A binder for this site on the acylphosphatase from Candidatus Marinimicrobia faces a mixed chemical problem. Exposed loops offer greasy side chains and bare backbone, while the neighbouring helices carry charges of both signs. Covering the greasy parts means displacing water, and any polar group buried along the way needs a new partner.

The target sequence is: MKINVKMTVQGVVQGVGFRYFAMRKAAMFQVFGFVQNLDNGDVYIEAEGEEGLVNDFVREIQIGPMFGTVTDVIKNRSEKLVGYHRFEVRF

The starting binder, a nanobody, is: QVQLVESGGGSVQAGGSLRLSCAASGTTSGITELGWFRQAPGKEREGVAALDRSVGFAYYADSVKGRFTVSLDNAKNTVYLQMNSLKPEDTALYYCAAYVVTRTRRGRRVATMYWGQGTQVTVSA

The two are predicted to dock like this:
């Protein structure tokens, strides 16, 4: 079963390689969507794929990369798919 | 559970090079990233370079890209920082760090940072 999860990632998450971390983890779990920095210092992610793999991806985002500190992840799960074919960094 | 011992710090003129080493010992199987932070006088500690062990991917602070290279000898559990084209602004206490992901008693995954004691790098004009 495929799901879509939208995430707002809070903490020290910009300037720490977070977007590339997200891209690497998306490739590992075959998750599609995008990551982008928000003007308020947060990172926004949409992730779409098989539910178990998307859940694993979300767990990695909650950990975050070594240089960052994730303090909270606001999540919105949906069964309505966008239909992403790749995972990309948006600016 | 992880011990980190740095070496290779010292004084060098601007434009020079230094190579830092950090040997990791103890319970090293859970280390997911190894890397380097630094702290200059009056500043907060900042990430410099790190390596994701699972895929061998290295990443860097913008201020050191193209000048510094992080590498890992998995057999020795030793991470290196090659610092080239050094600038006075690189003067800092450099810390080796290990990023370990483990499970809590309730089974959740958590990340823990282990630190070395630091090695001084001083770059004179």
């Amino acid at each position: 079963m495929k799901i879509n999860v939208k995430m707002t990632v809070q903490g020290v998450v910009q300037g720490v390689g977070f977007r590339y971390f997200a891209m690497r983890k998306a490739a590992m779990f075959q998750v599609f969507g995008f990551v982008q920095n928000l003007d308020n210092g947060d990172v926004y992610i949409e992730a779409e794929g098989e539910e178990g793999l998307v859940n694993d991806f979300v767990r990695e985002i909650q950990i975050g990369p070594m240089f960052g500190t994730v303090t909270d992840v606001i999540k919105n799960r949906s069964e309505k798919l966008v239909g992403y074919h790749r995972f990309e960094v948006r600016f | 559970q992880v011990q980190l011992v740095e070496s290779g710090g010292g004084s060098v003129q601007a434009g020079g090079s230094l190579r830092l080493s950090c040997a990791a010992s103890g319970t090293t199987s859970g280390i997911t990233e190894l890397g380097w932070f630094r702290q200059a006088p009056g500043k907060e500690r900042e990430g410099v370079a790190a390596l994701d062990r699972s895929v061998g991917f290295a990443y860097y602070a913008d201020s050191v890209k193209g000048r510094f290279t992080v590498s890992l000898d998995n057999a020795k559990n030793t991470v290196y920082l090659q610092m080239n084209s050094l600038k006075p602004e690189d003067t800092a206490l450099y810390y080796c760090a290990a990023y370990v992901v483990t499970r809590t008693r309730r089974g959740r995954r958590v990340a823990t940072m282990y630190w070395g004691q630091g090695t001084q790098v001083t770059v004179s004009a």

Residues are numbered sequentially along each chain, not by an antibody scheme. All structures and binding effects here are computed, and none is measured at the bench.

On the target, the loops contribute Gly15 to Gly17 and Gly64, Pro65, Met66 and Phe67, and the helices contribute Tyr20, Arg24, Lys25, Arg59, Glu60 and Ile63. Each variant is compared with the parent sequence, the best design up to that point. Changes are always in the binder.

Tyr99, in the binder's CDR3, hydrogen-bonds to the backbone of target Ile63 and Gly64 and rests against Ile63, Pro65 and Met66. Is Tyr99His bad news for binding? It is predicted to be neither good nor bad, and the parent stays. His99 keeps only the Met66 contact, but binder Ala50 now also meets Met66, which may offset the loss.

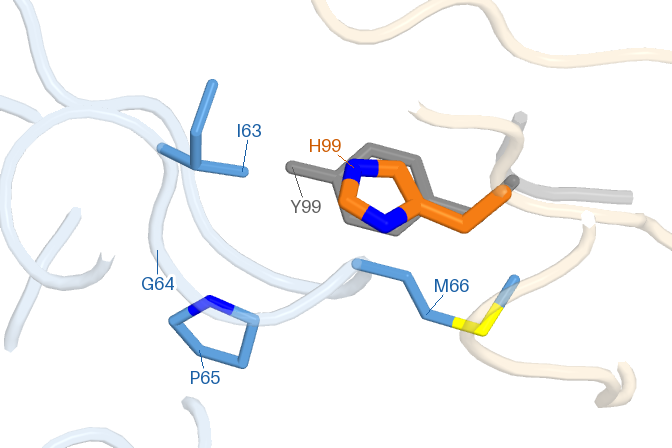
Tyr99His beside target Ile63 to Met66, with the old side chain gray, the new one orange and target residues blue. Dashes in these pictures mark polar contacts in a single prediction; the text follows the consensus of the predictions, so the two can differ.

Tyr99Met replaces that same hydrogen-bonding ring with a flexible, nonpolar chain. Does it enhance affinity, reduce it or leave it level? Predicted affinity stays about level, so Tyr99 remains. Met99 touches only target Met66. Elsewhere, binder Asp52 gains a salt bridge to target Lys25 and binder Val55 meets Arg24, possibly in compensation.

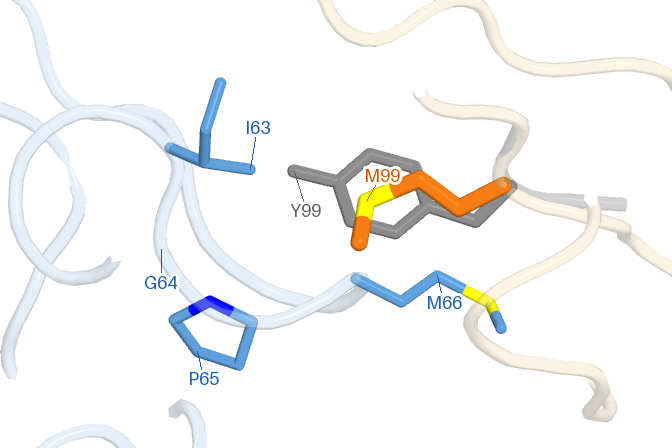
Tyr99Met with target Ile63, Gly64, Pro65 and Met66.

In CDR1, Glu33 lies against target Met66 and hydrogen-bonds to its backbone, while Leu34 only grazes it. Do Glu33Met, Leu34Met and Tyr99Trp, the last enlarging the ring beside Ile63 to Met66, damage binding? They do; predicted binding suffers greatly. The variant cannot be placed reliably on the target, so its contacts are unknown and no single change can be blamed.

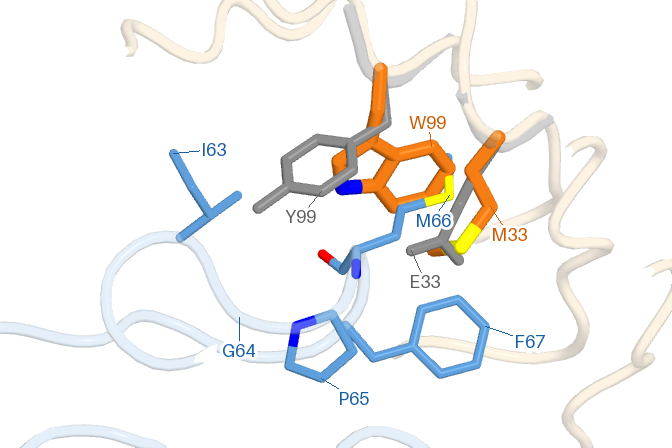
Tyr99Trp and Glu33Met laid onto the parent's pose, with target Ile63 to Phe67.

In CDR2, Asp52 and Phe57 both lean on target Arg24, the aspartate forming a salt bridge. Is it bad news to combine Asp52Ser and Phe57Asp with Tyr99Ser, which removes the ring at the Met66 loop? Yes, predicted binding weakens. Ser52 hydrogen-bonds to Arg24, Asp57 and Glu33 form salt bridges with it, and Asp57 also bonds to target Tyr20. Ser99 hardly reaches Met66, so the added polar contacts may not repay the lost packing.

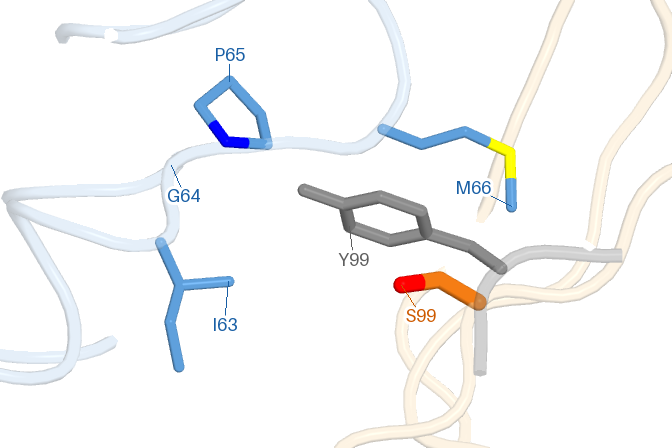
Tyr99Ser with target Ile63, Gly64, Pro65 and Met66.

Glu33 bonds to the backbone of target Met66, and CDR3's Ala97 brushes that residue. Arg109, also in CDR3, pairs with target Glu60 and covers Ile63. Which way do Glu33Tyr, Ala97Phe and Arg109Met move affinity? Sharply down, in the prediction, with no trustworthy binding geometry. Crowding near Met66 and the loss of the salt bridge are both plausible causes.

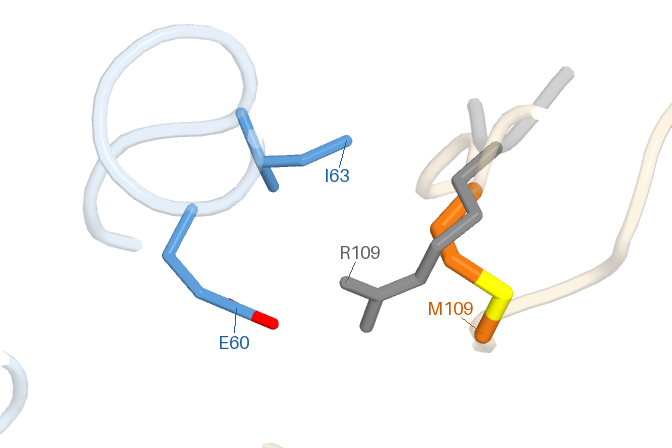
Arg109Met laid onto the parent's pose, with target Glu60 and Ile63.

Gly35, in CDR1, makes only glancing contact with target Met66. Does Gly35Met harm binding? It does; computed binding is weaker. The nanobody sits differently, and Met35 finds no lasting partner. The glycine may leave room for Met66 that a long side chain takes away.

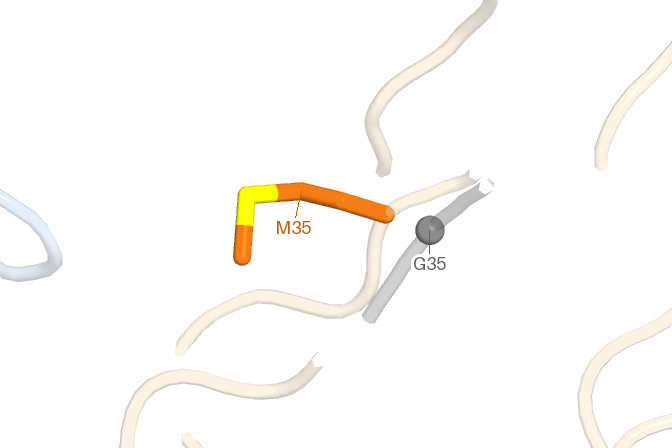
Gly35Met, with the parent laid onto the variant's pose and no target residue close enough to draw.

In CDR2, Phe57 touches target Arg24 and Tyr59 touches Phe67, while CDR3's Met113 lies against Met66. Are Phe57Tyr, Tyr59Phe and Met113Asn bad news? No, they are predicted to be good news, and this variant becomes the parent. Tyr57 meets target Tyr20, Asn113 largely leaves Met66, and Phe59 spreads over Gly15, Val16, Gly17 and Phe67. Shedding a hydroxyl may help the ring settle there, although the three changes share the credit.

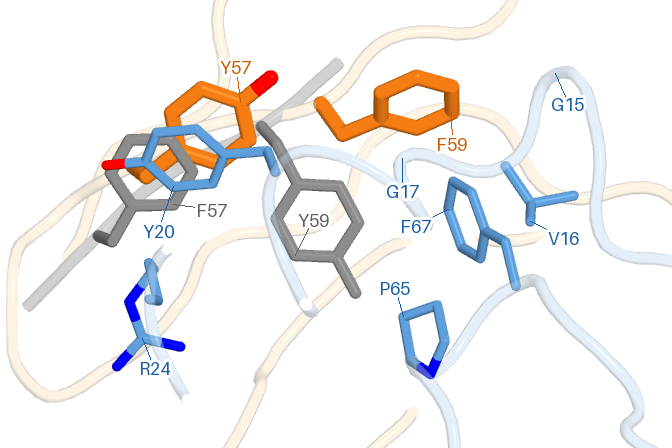
Tyr59Phe and Phe57Tyr with target Gly15 to Gly17, Tyr20, Arg24 and Phe67.

Val55, in CDR2, makes nonpolar contact with target Arg24. Is Val55Asp enhancing, reducing or neutral for affinity? It is predicted to be enhancing, and it is carried forward. Asp55 forms a salt bridge with Arg24, alongside Asp52. This charge match apparently outweighs Phe59 slipping away from target Gly15.

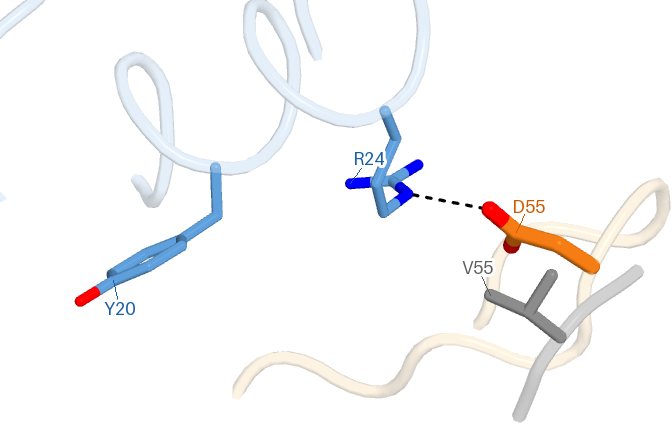
Val55Asp with target Tyr20 and Arg24.

Glu33 still rests on target Met66 and bonds to its backbone. Does Glu33Tyr on its own damage binding? Yes, severely, according to the model. Tyr33 keeps the side-chain contact but loses the hydrogen bond, and binder Tyr57 touching target Tyr20 does not make up for it. A backbone NH deprived of its acceptor would be costly, and the ring may also be too bulky.

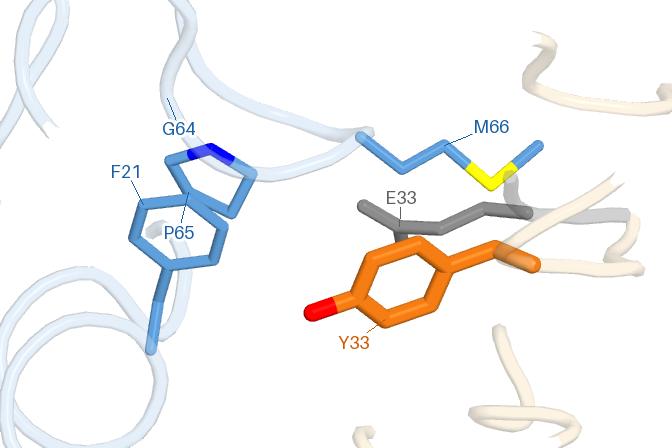
Glu33Tyr with target Phe21, Gly64, Pro65 and Met66.

Ala97 scarcely touches target Met66. Would Ala97Pro be bad news? Yes, predicted binding declines. Pro97 makes fuller contact with Met66, so the contacts do not explain the result. Proline lacks a backbone NH and may disturb the strand leading into CDR3.

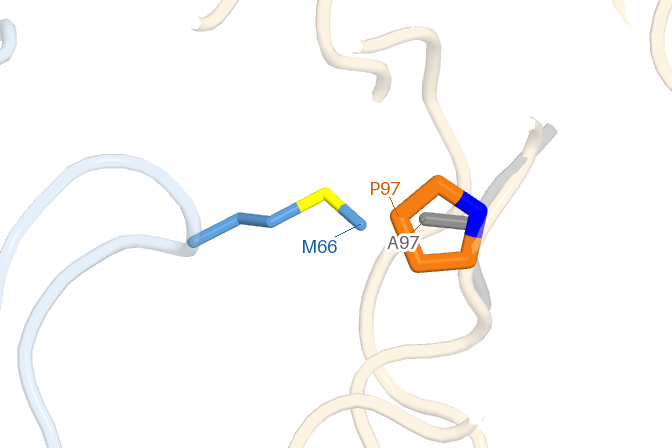
Ala97Pro with target Met66.

Ala50, in CDR2, adjoins target Met66 and Phe67, Phe59 covers Val16, Gly17 and Phe67, and Arg109 holds Glu60 and Ile63. Where do Ala50Gly, Phe59Leu and Arg109Leu leave affinity? Far lower, as predicted, and with no dependable pose. The variant trims nonpolar surface beside Phe67 while removing the charge opposite Glu60, and either could matter.

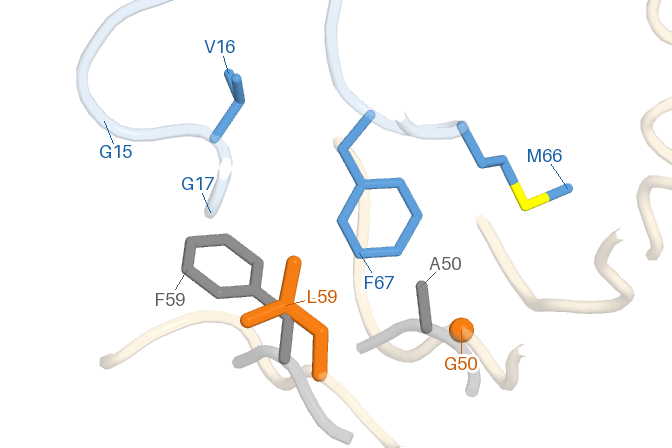
Phe59Leu and Ala50Gly with target Gly15 to Gly17, Met66 and Phe67.

Ser54, in CDR2, skims target Met28, CDR3's Ala98 skims Met66, and Tyr99 grips the stretch from Ile63 to Met66. Do Ser54Met, Ala98Ile and Tyr99Ile hurt binding? They do; modelled binding falls steeply. Met54 reaches Met28, Ile99 and Ala97 touch Met66, and Ile98 stays marginal. The tyrosine's hydrogen bonds vanish, and both position 99 and Arg109 let go of Ile63, which may outweigh the new greasy contacts.

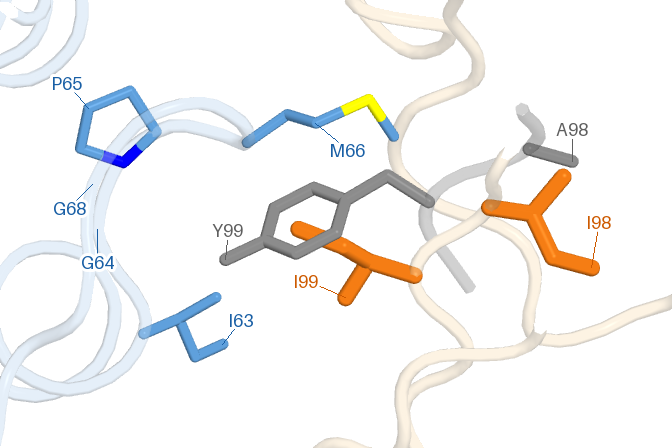
Tyr99Ile and Ala98Ile with target Ile63 to Met66 and Gly68.

Arg53, in CDR2, has no persistent contact with the target. Is Arg53Ile bad news? No, the prediction is good news, and the change joins the parent sequence. Ile53 has no stable partner either, but neighbouring Asp52 gains packing against target Arg24. The effect is probably indirect: removing a positive charge may leave Asp52 and Asp55 freer to engage that arginine.

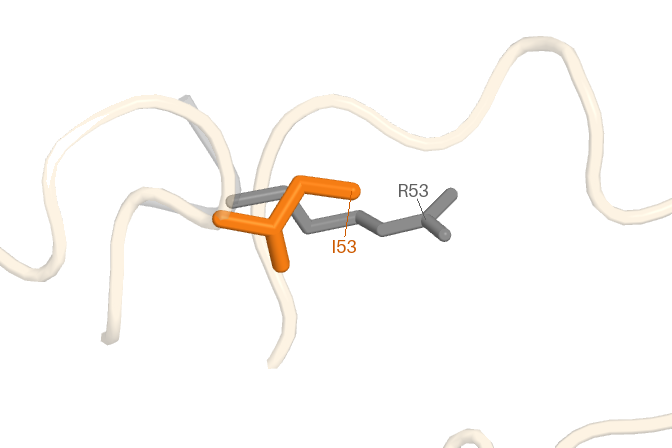
Arg53Ile, with no target residue close enough to draw.

Asp55 pairs with target Arg24, Phe59 covers Val16, Gly17 and Phe67, and CDR3's Ala111 sits against Ile63. Do Asp55Asn, Phe59Leu and Ala111Gln raise affinity, lower it or preserve it? They are predicted to lower it greatly, and the binder's placement becomes uncertain. A lost charge, a lost ring and a larger polar group beside Ile63 could each contribute.

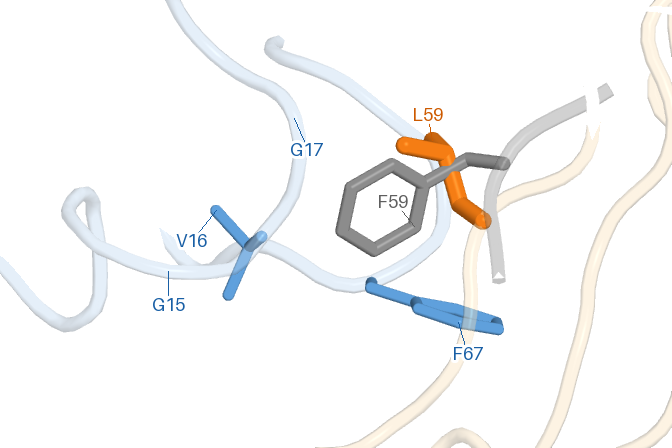
Phe59Leu with target Gly15, Val16, Gly17 and Phe67.

Ala50 borders target Met66 and Phe67, Phe59 reaches from Phe67 to Val16 and Gly17, and Ala97 is just within reach of Met66. Do Ala50Leu, Phe59His and Ala97Tyr impair binding? Yes, the predicted loss is large, and no convincing pose emerges. Enlarging the alanines may crowd the Met66 loop, while histidine brings polarity to a greasy patch.

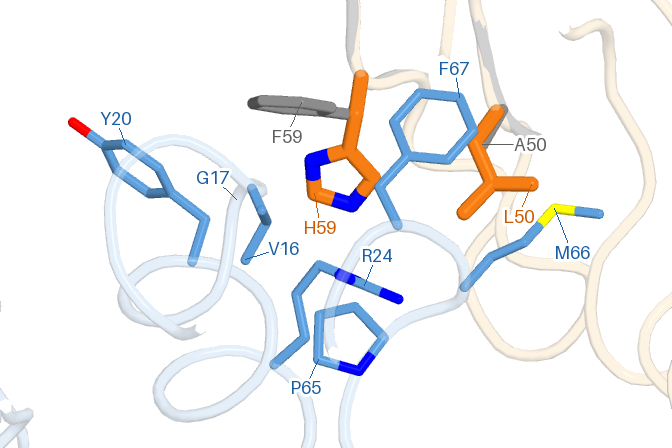
Phe59His and Ala50Leu laid onto the parent's pose, with target Val16, Gly17, Met66 and Phe67.

Phe59 spans target Val16, Gly17 and Phe67. Is Phe59Leu bad news by itself? Yes, binding is expected to weaken. Leu59 retains Gly17 and Phe67 but misses Val16, suggesting that the ring's reach matters. The drop is smaller than in the combinations containing Leu59, so their other changes probably added to the cost.

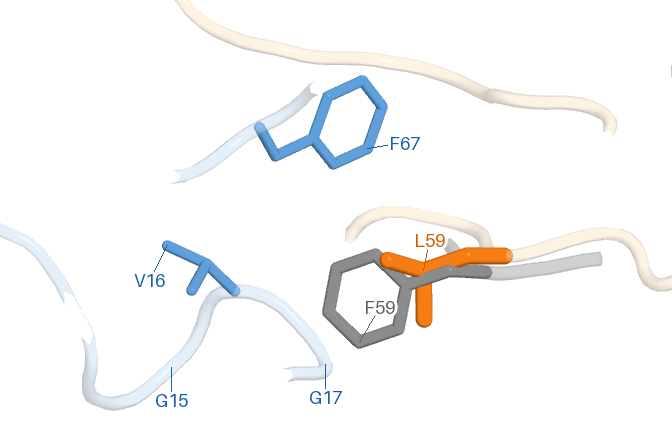
Phe59Leu with target Gly15 to Gly17 and Phe67.

Asp52 and Asp55 both form salt bridges with target Arg24, and Phe59 lies over Val16, Gly17 and Phe67. How should Asp52Leu, Asp55Asn and Phe59Tyr be classed for affinity? As strongly reducing, in the prediction. Leu52 still touches Arg24, Asn55 hydrogen-bonds to target Tyr20, and Tyr59 keeps the ring's contacts, but the salt bridges are gone. Binder Ala50, Tyr57 and Tyr99 also lose their packing against Met66, Arg24 and Ile63, respectively. Removing the negative charges is the likeliest cause, though it is not tested separately.

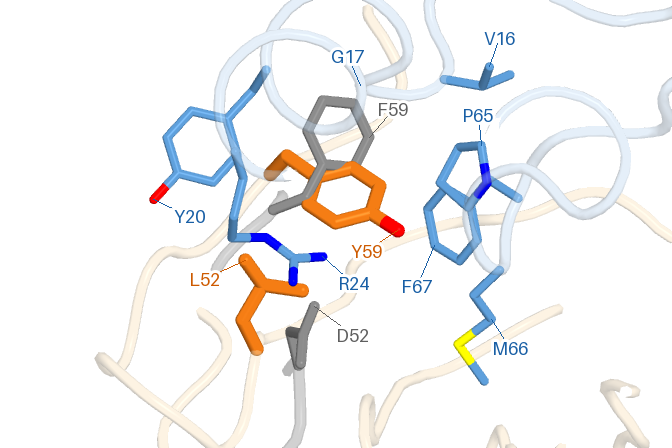
Phe59Tyr and Asp52Leu with target Val16, Gly17, Tyr20, Arg24 and Phe67.

Tyr99 bonds to the backbone of target Ile63 and Gly64 and covers Ile63, Pro65 and Met66. Does Tyr99Lys damage binding? It does, heavily, in the model. Lys99 bonds to the backbone of Gly64 and Pro65, but its packing is limited to Met66. Binder Ala97 gains contact with Met66, and Asp52 pairs with target Lys25, yet neither rescues it. Partly burying a charge beside this greasy loop may be expensive.

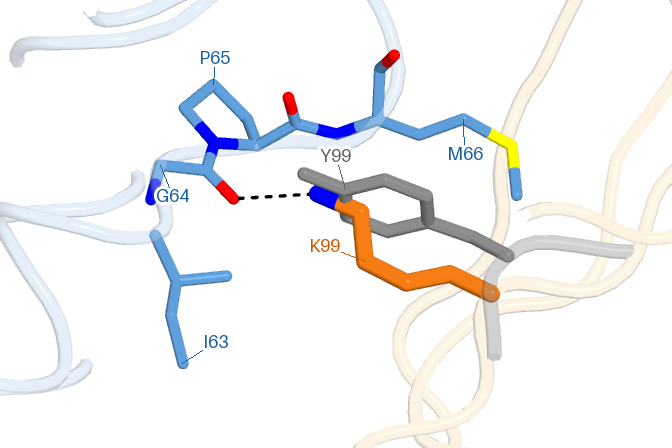
Tyr99Lys with target Ile63, Gly64, Pro65 and Met66.

Tyr99Val puts a short, branched side chain in place of the ring that spans target Ile63 to Met66. Is that bad news? Yes, predicted binding is much weaker. Val99 touches only Met66 and makes no hydrogen bonds. Histidine and methionine give up the same contacts at no clear cost in the starting sequence, so those losses cannot be the whole explanation. Valine's shape or the different parent may matter.

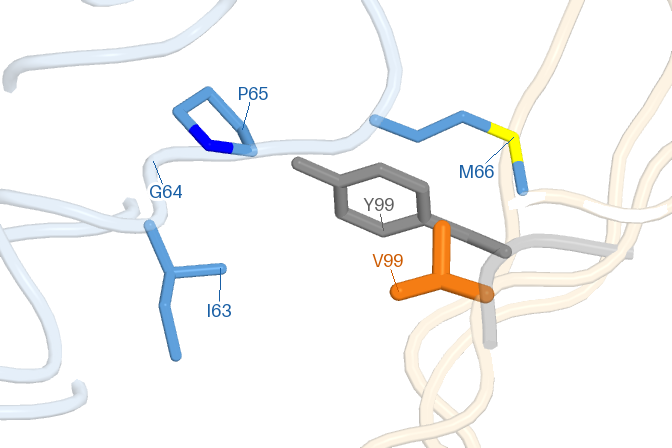
Tyr99Val with target Ile63, Gly64, Pro65 and Met66.

The best design carries Arg53Ile, Val55Asp, Phe57Tyr, Tyr59Phe and Met113Asn. It is predicted to bind far better than the starting nanobody, with moderate confidence in the modelled interface.

Its sequence is: QVQLVESGGGSVQAGGSLRLSCAASGTTSGITELGWFRQAPGKEREGVAALDISDGYAFYADSVKGRFTVSLDNAKNTVYLQMNSLKPEDTALYYCAAYVVTRTRRGRRVATNYWGQGTQVTVSA

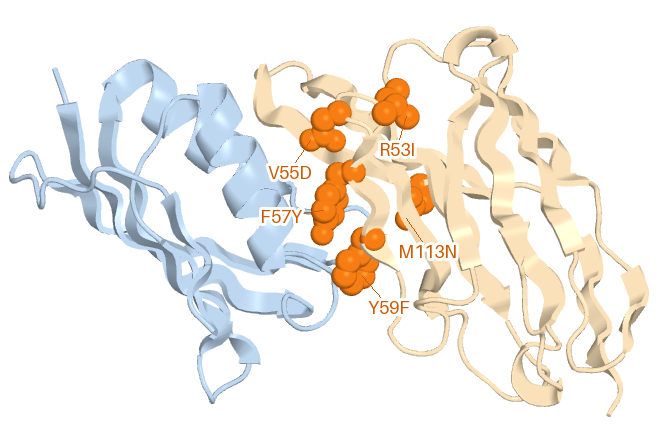
The final complex, with the target pale blue, the binder pale orange and side chains that differ from the start as orange spheres.

The predictions favor a binder that surrounds target Met66 and Phe67 without crowding them. Framework Phe37 and the small Ala50 contact both, Glu33 satisfies the Met66 backbone, and Phe59 extends the nonpolar cover to Val16 and Gly17. Tyr99 combines packing with backbone hydrogen bonds along Ile63 to Met66; no replacement improves on it, although histidine and methionine are tolerated in the starting sequence.

On the helices, the predictions favor complementary charge. Asp52 and Asp55 face target Arg24, with Tyr57 alongside and isoleucine preferred to arginine at binder position 53. Arg109 pairs with target Glu60 and shares Ile63 with Ala111, though neither binder residue is tested alone.

The changes to avoid, on this computed evidence, are tyrosine at 33, methionine at 35, leucine at 59, proline at 97, and lysine or valine at 99. With less certainty, because they appear only in combinations, the predictions also disfavor bulky residues at 50 and 97 and the removal of the acids facing Arg24.